# A nanobody against a Gemmataceae alanyl-tRNA synthetase

The target is an alanyl-tRNA synthetase from Gemmataceae, possibly a single domain of it. The site is a patch of strands and adjoining loops, with a few helical residues contributing.

Target sequence: MRALIATLALVTGQFGFAEQPAKKDLPKPLPDNVIKAWKDAGATVGWMKVEASGVLSFVEKPEAGAIPAFRFLKWKDGVVGKLPAPEASFGLDLAKTEVTDAGLKELANLKNLASLALCETKVTDAAVEALQKVLPKCFIFHC

Starting nanobody: QVQLQESGGGLVQAGGSLRLSCAASGNISSFFEMGWYRQAPGKEREFVAAIYSGGITKYADSVKGRFTISRDNAKNTVYLQMNSLKPEDTAVYYCASDYDDYWGQGTQVTVSS

Folding the sequences together gives this model.
């Protein structure tokens, strides 16, 4: 009986000593039709969070404190402006793309855009400030 | 479903201070963002302050240096300390999480001159 007691204690140790996030604590994905449209346009689907340093991170699996997000490796004018705008908070990672100030204007109608990564792009501080006024609650990381 | 409840509003003289609280029914450390928004009569709702999952804060230009957002994860509560209040800060203040996925009912702040 007693090896079973020790085995049972080990099996339940995770339950008694460390709690994993409940499934309801993880962010929900965007609707499938929105995800499909953005993927068909070339986006990678993932999750975005603001790190303690202020850096935006893009990860493949949902984490507590993250939101659903899209990453483009290449920017093409006129693509994002035609996509269905998500109706829940989402992130967009455009780091290391050729997006310019003109391209940022395509983002102005994405009213639920909550985080935007723009490091290593051709956008100017002036364009980021202009976008920030249109999307005042968006966390924009530009370096 | 997450529920948010604001409190701490009221009537205050210009130059005074108020502290707003937002109690959440869920674990606030799991949210991407929690924030405060306000709506004055006849105006659009506007962003005031946010705190993100990593602890980074962000403020509207109109409140920088006067307002401070903070959180207490153990109490599942976010705070807005409002100092040096002006009549233009008069509004209904709303707590929201994960950008605008969840909203509270609002608390009235009135700043008299």
């Amino acid at each position: 009986m007693r090896a079973l007691i020790a085995t049972l204690a080990l099996v339940t140790g995770q339950f008694g000593f460390a709690e994993q996030p409940a499934k309801k604590d993880l962010p929900k994905p965007l609707p499938d039709n929105v995800i499909k449209a953005w993927k068909d346009a070339g986006a990678t689907v993932g999750w975005m969070k603001v790190e303690a340093s202020g850096v935006l991170s893009f990860v493949e699996k949902p984490e507590a404190g993250a939101i659903p997000a899209f990453r483009f490796l290449k920017w093409k004018d006129g693509v994002v402006g035609k996509l269905p705008a998500p109706e829940a908070s989402f992130g967009l990672d455009l780091a290391k793309t050729e997006v310019t100030d003109a391209g940022l204007k395509e983002l102005a109608n994405l009213k639920n855009l909550a985080s935007l990564a723009l490091c290593e792009t051709k956008v100017t501080d002036a364009a980021v400030e202009a976008l920030q006024k249109v999307l005042p609650k968006c966390f924009i990381f530009h370096c | 479903q997450v529920q948010l409840q604001e409190s701490g509003g009221g009537l205050v003289q210009a130059g005074g201070s108020l502290r707003l609280s937002c109690a959440a029914s869920g674990n606030i450390s799991s949210f991407f963002e929690m924030g405060w928004y306000r709506q004055a009569p006849g105006k659009e709702r506007e962003f005031v302050a946010a705190i993100y999952s990593g602890g980074i804060t962000k403020y509207a230009d109109s409140v920088k240096g006067r307002f401070t957002i903070s959180r207490d994860n153990a109490k599942n509560t976010v705070y807005l300390q409002m100092n040096s209040l002006k009549p233009e800060d008069t509004a209904v203040y709303y707590c929201a999480s994960d950008y605008d996925d969840y909203w509270g009912q609002g608390t009235q702040v009135t700043v008299s001159s």

Nothing here is measured at the bench: every structure and every effect comes from computational prediction. Numbering runs sequentially along each chain and follows no antibody scheme.

At the start, the binder's CDR1 lies against target residues including V50, G65 and I67, CDR2 covers V50 and F139, and CDR3 reaches S89. Each candidate is built on the best design so far, the incumbent.

## CDR2 and the CDR3 edge

The first candidate carries Y52E in CDR2. Binder Y52 rests against target V50 and F139 and hydrogen-bonds to the K137 backbone. Predicted binding is greatly reduced. The variant has no reliable placement, probably because a carboxylate is a poor replacement for a ring on this nonpolar surface.

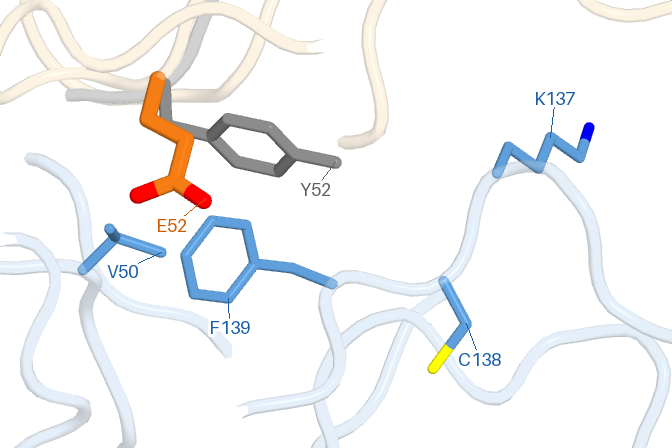
Y52E overlaid on the earlier pose near target V50, K137 and F139, with the old side chain gray, the new one orange and target residues blue. The close-ups each come from a single predicted structure, whose polar contacts are dashed; the text counts only contacts that most of the models share.

In CDR3, D98Y replaces an aspartate whose backbone hydrogen-bonds to target S89. Predicted binding is essentially unchanged, and the starting design stays. The tyrosine lies against target K137 and hydrogen-bonds to it, and binder Y99 bonds to that lysine's backbone. The S89 bond goes, as does binder F32's contact with target K49, so gains and losses may cancel.

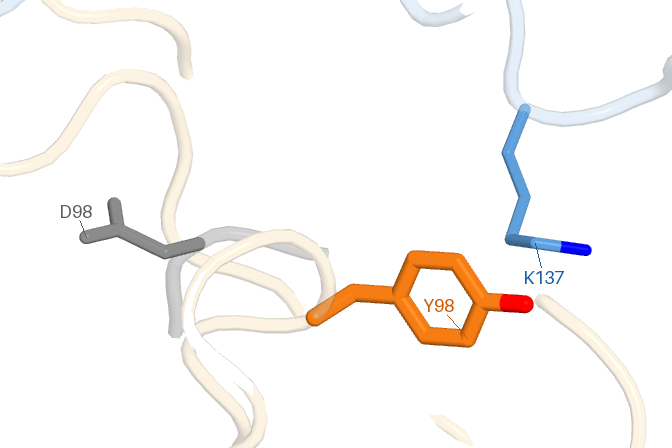
D98Y beside target K137, with the old binder overlaid on the new pose.

S53L, I56F and K58W come together in CDR2. Binder S53 hydrogen-bonds to the target backbone at V50 and G65, I56 covers target V50, A52, G54 and F139, and K58 bonds to target Q132. This candidate badly underperforms in silico and finds no convincing pose. Added bulk and lost hydrogen bonds are both plausible causes, but the substitutions cannot be judged separately.

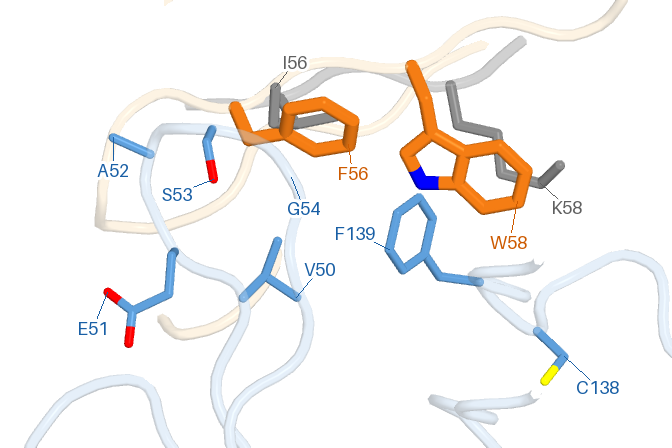
I56F and K58W, with target V50 through G54, C138 and F139.

Y99P changes a CDR3 tyrosine that only grazes target S89. It is computed to be favorable and joins the incumbent. The proline makes no persistent contact, but neighboring D98 now bonds to S89 through its side chain instead of its backbone. Proline may help indirectly by restricting the loop's shape.

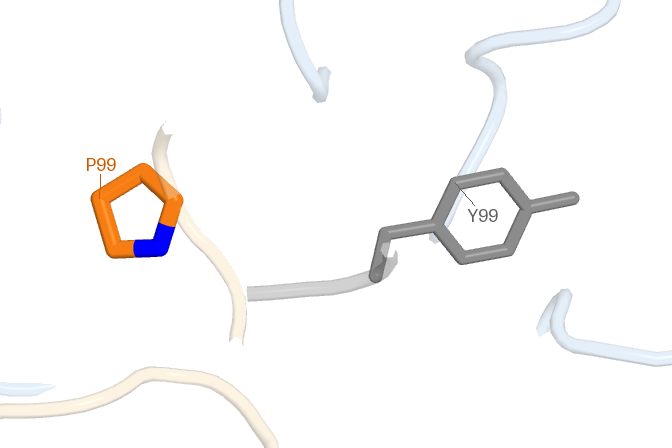
Y99P, with the old binder overlaid on the new pose and no target residue near enough to draw.

Back in CDR2, S53Y enlarges a serine that sits against target G65 and bonds to its backbone. The substitution is predicted to destabilize the complex severely. No dependable pose emerges, which suggests that this version of the binder cannot accommodate the ring.

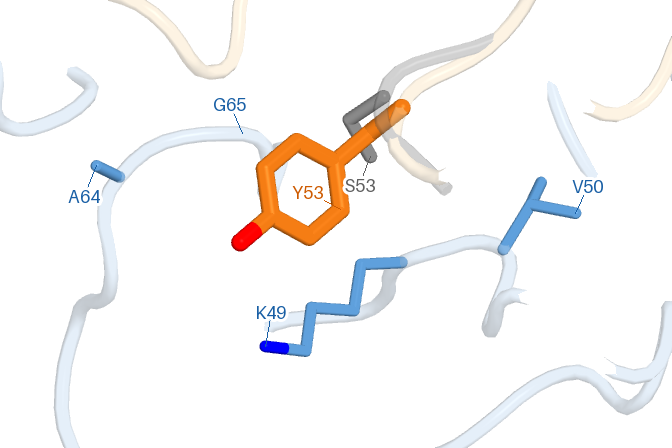
S53Y overlaid on the earlier pose, near target K49, V50, A64 and G65.

## Across the three loops, from V50 to K137

The next candidate combines E33Y, I56E and D98E. Binder E33, in CDR1, brushes target K137; I56 covers target V50, F139 and the A52 to G54 stretch; and D98 bonds to target S89 and forms a salt bridge with K137. The combination is computed to be strongly unfavorable.

Y33 remains peripheral, while E98 keeps both polar interactions and adds packing. E56 loses V50 and F139, and the backbone bond from binder G54 to target V50 disappears. A charge on this nonpolar patch is the likeliest cause, though it is not tested alone.

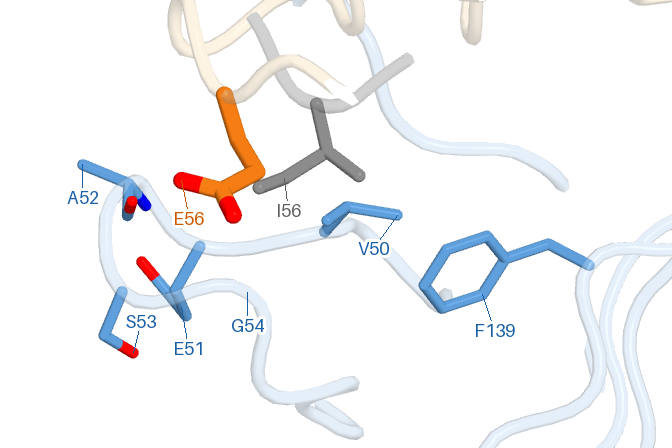
I56E beside target V50 through G54 and F139.

F32L alters the CDR1 phenylalanine nestled among target K49, V50, I67, A114 and S115. Predicted binding is sharply reduced, and the binder can no longer be placed with confidence. Leucine is also hydrophobic, so the ring's size and flat shape probably matter.

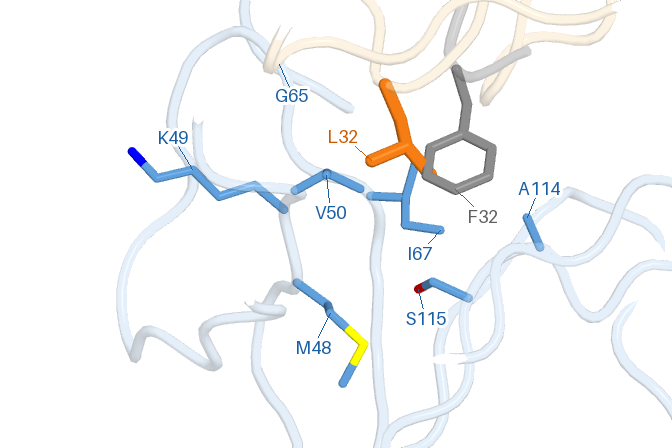
F32L among target K49, V50, I67, A114 and S115.

E33R reverses the charge of the binder glutamate at the fringe of target K137. This candidate outperforms the incumbent in silico and replaces it. The arginine lies along K137 and hydrogen-bonds to its backbone, and binder framework residue F47 gains contact with the same lysine. These interactions apparently outweigh the cost of bringing two positive charges close together.

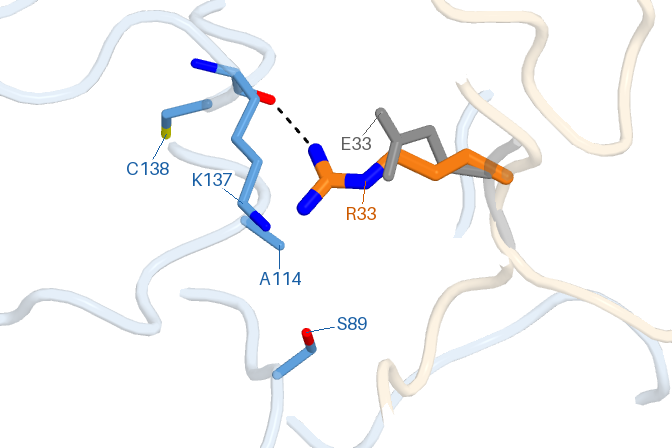
E33R with target S89, A114, K137 and C138.

Y52Q puts a neutral amide in place of the ring that covers target V50 and F139 and bonds to the K137 backbone. It is computed to be highly unfavorable, with no trustworthy pose. Since glutamine fares like glutamate, losing the aromatic surface explains both results better than charge does.

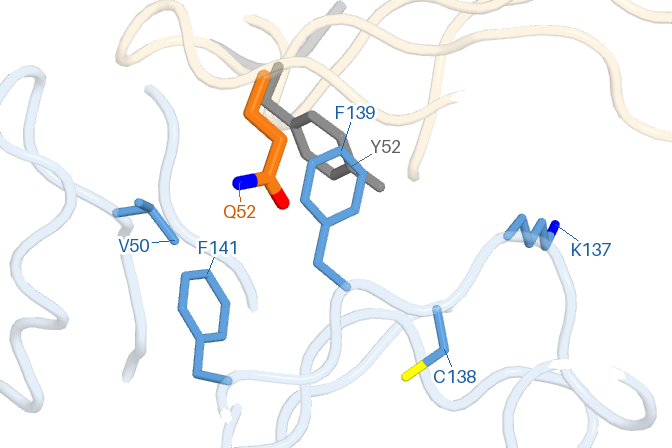
Y52Q near target V50, K137, F139 and F141.

I56G removes the side chain lying over target V50, A52, G54 and F139. Predicted binding is reduced. New backbone bonds link binder G56 to target E51 and binder G54 to target A52, and binder K58 settles against F139, but these seem not to repay the lost nonpolar packing.

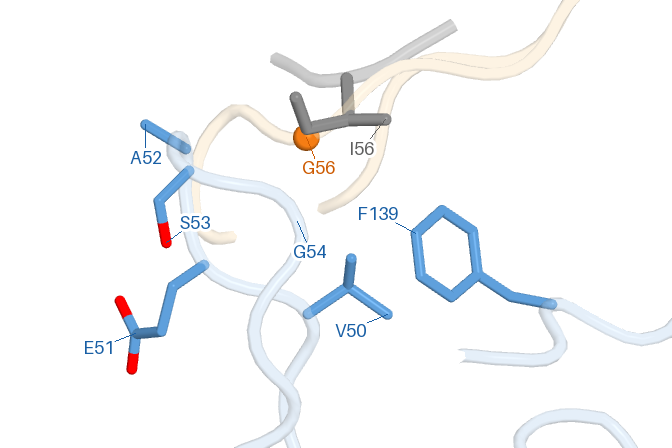
I56G with target V50, E51, A52 and F139.

With D98Q, the aspartate that bonds to target S89 becomes longer and neutral. The candidate underperforms in silico. Glutamine keeps the S89 bond, yet binder F47 and Y52 both lose their interactions with target K137, so position 98 may influence how the rest of the binder sits.

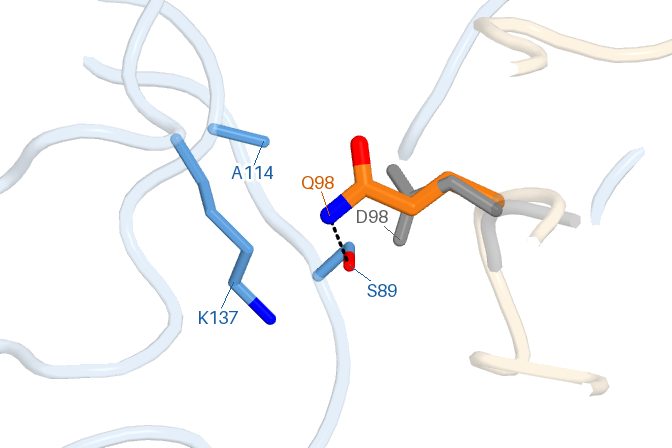
D98Q with target S89, A114 and K137.

S30R, Y52W and I56V span CDR1 and CDR2. Binder S30 touches target D25 and shares a backbone bond with G65. Y52 and I56 both cover target V50 and F139, with Y52 also bonding to K137 and I56 reaching target A52 and G54. Predicted binding is improved, and all three substitutions are carried forward.

R30 keeps the serine's contacts, while binder N27 gains contact with D25 and binder S29 adds a backbone bond to G65. W52 and V56 retain V50 and F139 but give up their other contacts, and binder F47 leaves K137. A larger ring may pair well with a smaller neighbor, and arginine may suit the acidic D25, but no single substitution can take the credit.

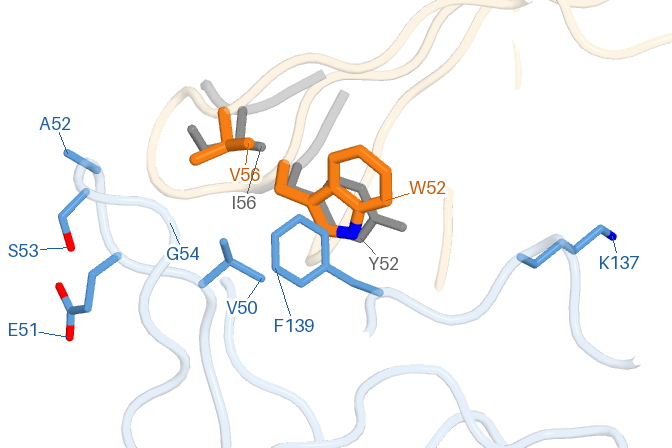
I56V and Y52W with target V50, A52, K137 and F139.

## The S89 contact and the patch around I67

D98T puts a short, branched side chain in place of the aspartate bonded to target S89. It is predicted to destabilize the complex greatly. Threonine hardly reaches S89, but that bond cannot be the whole explanation: glutamine keeps it and underperforms, while tyrosine loses it at no clear cost in the starting design.

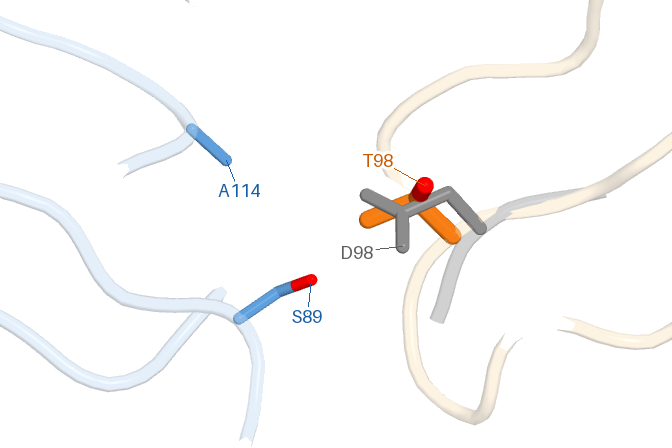
D98T near target S89 and A114.

Another candidate joins F32M, D98G and P99I. Binder F32 sits against target K49, V50, I67 and A114, D98 bonds to S89, and P99 skims I67 and S89. It underperforms by a wide margin in silico, and its placement is uncertain. Loss of the ring and a more flexible CDR3 could both contribute.

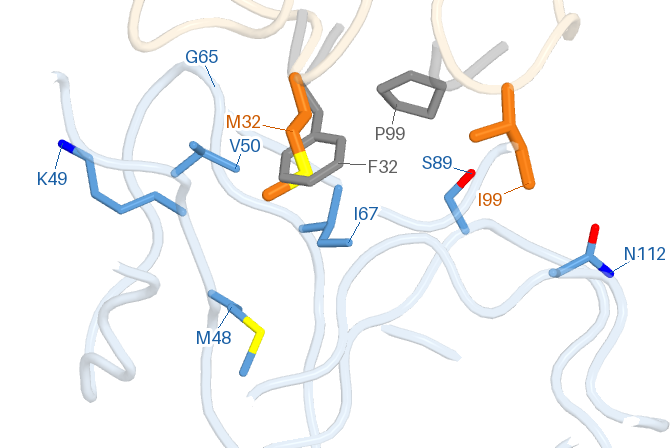
F32M and P99I with target K49, V50, I67 and S89.

F31L, F32Y and D98I change the same ring and aspartate, along with binder F31, which lightly touches target G65. Predicted binding is steeply reduced. Without a credible pose, contacts cannot explain the result, although burying a hydroxyl at position 32 or removing the carboxylate at 98 might be costly.

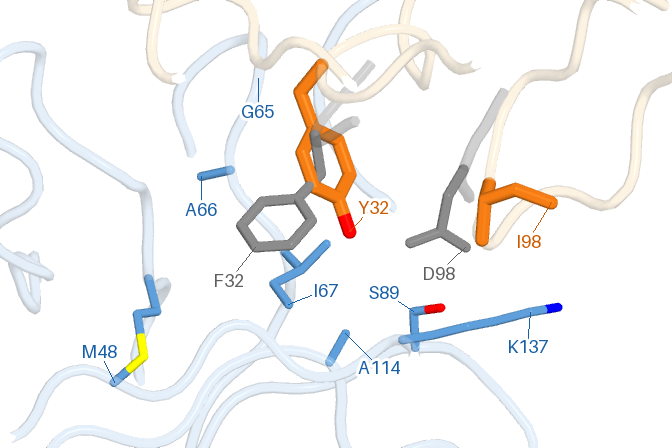
F32Y and D98I overlaid on the earlier pose, near target G65, I67, S89, A114 and K137.

S53G, D98E and P99A alter the binder serine bonded to target G65, the aspartate bonded to S89 and the proline on the margin of I67 and S89. The set is computed to be very unfavorable and yields no well-defined complex. Adding glycine and removing proline may loosen two loops at once, though the individual effects are unresolved.

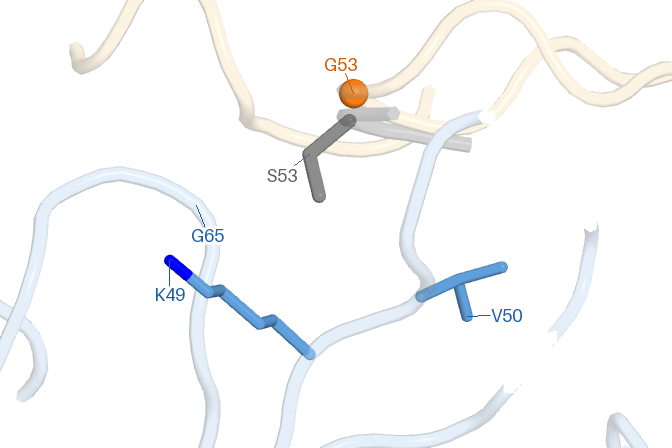
S53G overlaid on the earlier pose, beside target K49, V50 and G65.

F32M now comes alone, replacing the ring that contacts target K49, V50, I67 and A114. Predicted binding is much reduced. Methionine holds I67 and A114 but loses K49 and V50, suggesting that the ring is needed to span the patch. This substitution could by itself account for the earlier triple that contains it.

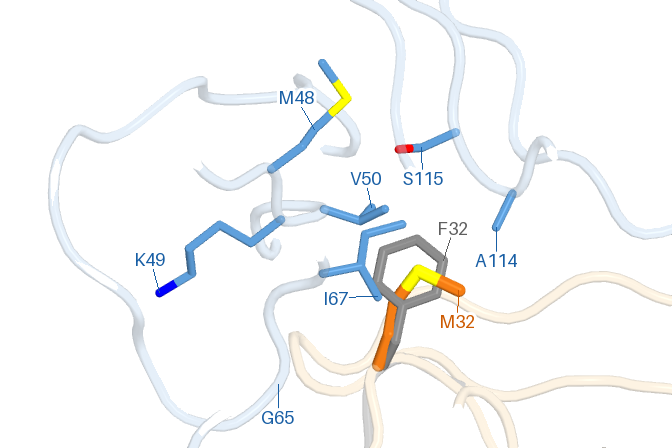
F32M among target K49, V50, I67 and A114.

## The target loop at G65

S53Y returns on the present incumbent, where the serine still touches target G65 and bonds to its backbone. Predicted binding is about unchanged, and the serine stays. Tyrosine lies against target A64 and G65, perhaps offsetting the G65 hydrogen bonds lost from binder positions 53 and 29. The charge of binder R33 also no longer sits close to target K137. The contrast with the earlier S53Y presumably reflects the substitutions adopted since, at binder positions 30, 33, 52 and 56.

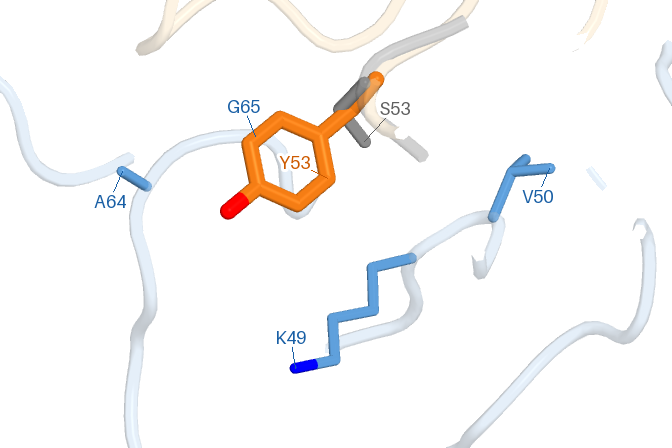
S53Y with target K49, V50, A64 and G65.

## The whole interface

The best design overall carries S30R, E33R, Y52W, I56V and Y99P. It far outperforms the starting nanobody in silico, and its interface is predicted with confidence.

Final sequence: QVQLQESGGGLVQAGGSLRLSCAASGNISRFFRMGWYRQAPGKEREFVAAIWSGGVTKYADSVKGRFTISRDNAKNTVYLQMNSLKPEDTAVYYCASDPDDYWGQGTQVTVSS

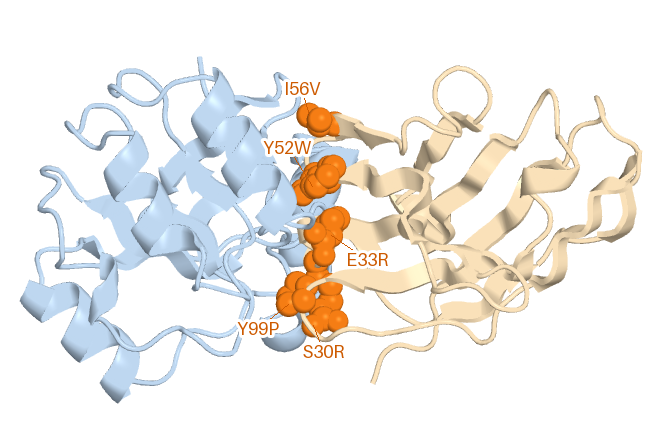
The final complex, with the target pale blue, the binder pale orange and side chains that differ from the start as orange spheres.

The predictions favor a nonpolar core around target V50. That means phenylalanine at binder position 32, reaching across to target I67 and A114, with an aromatic residue at binder 52 and valine or isoleucine at 56 covering target V50 and F139. Around this core, they favor binder R33 against target K137, D98 bonded to target S89 with proline beside it, and CDR1 contacts with target D25 and G65. Serine suits binder position 53, where tolerance of tyrosine depends on the surrounding sequence.

They argue against leucine or methionine at binder position 32, glutamate or glutamine at 52, glycine and probably a negative charge at 56, and threonine or glutamine at 98.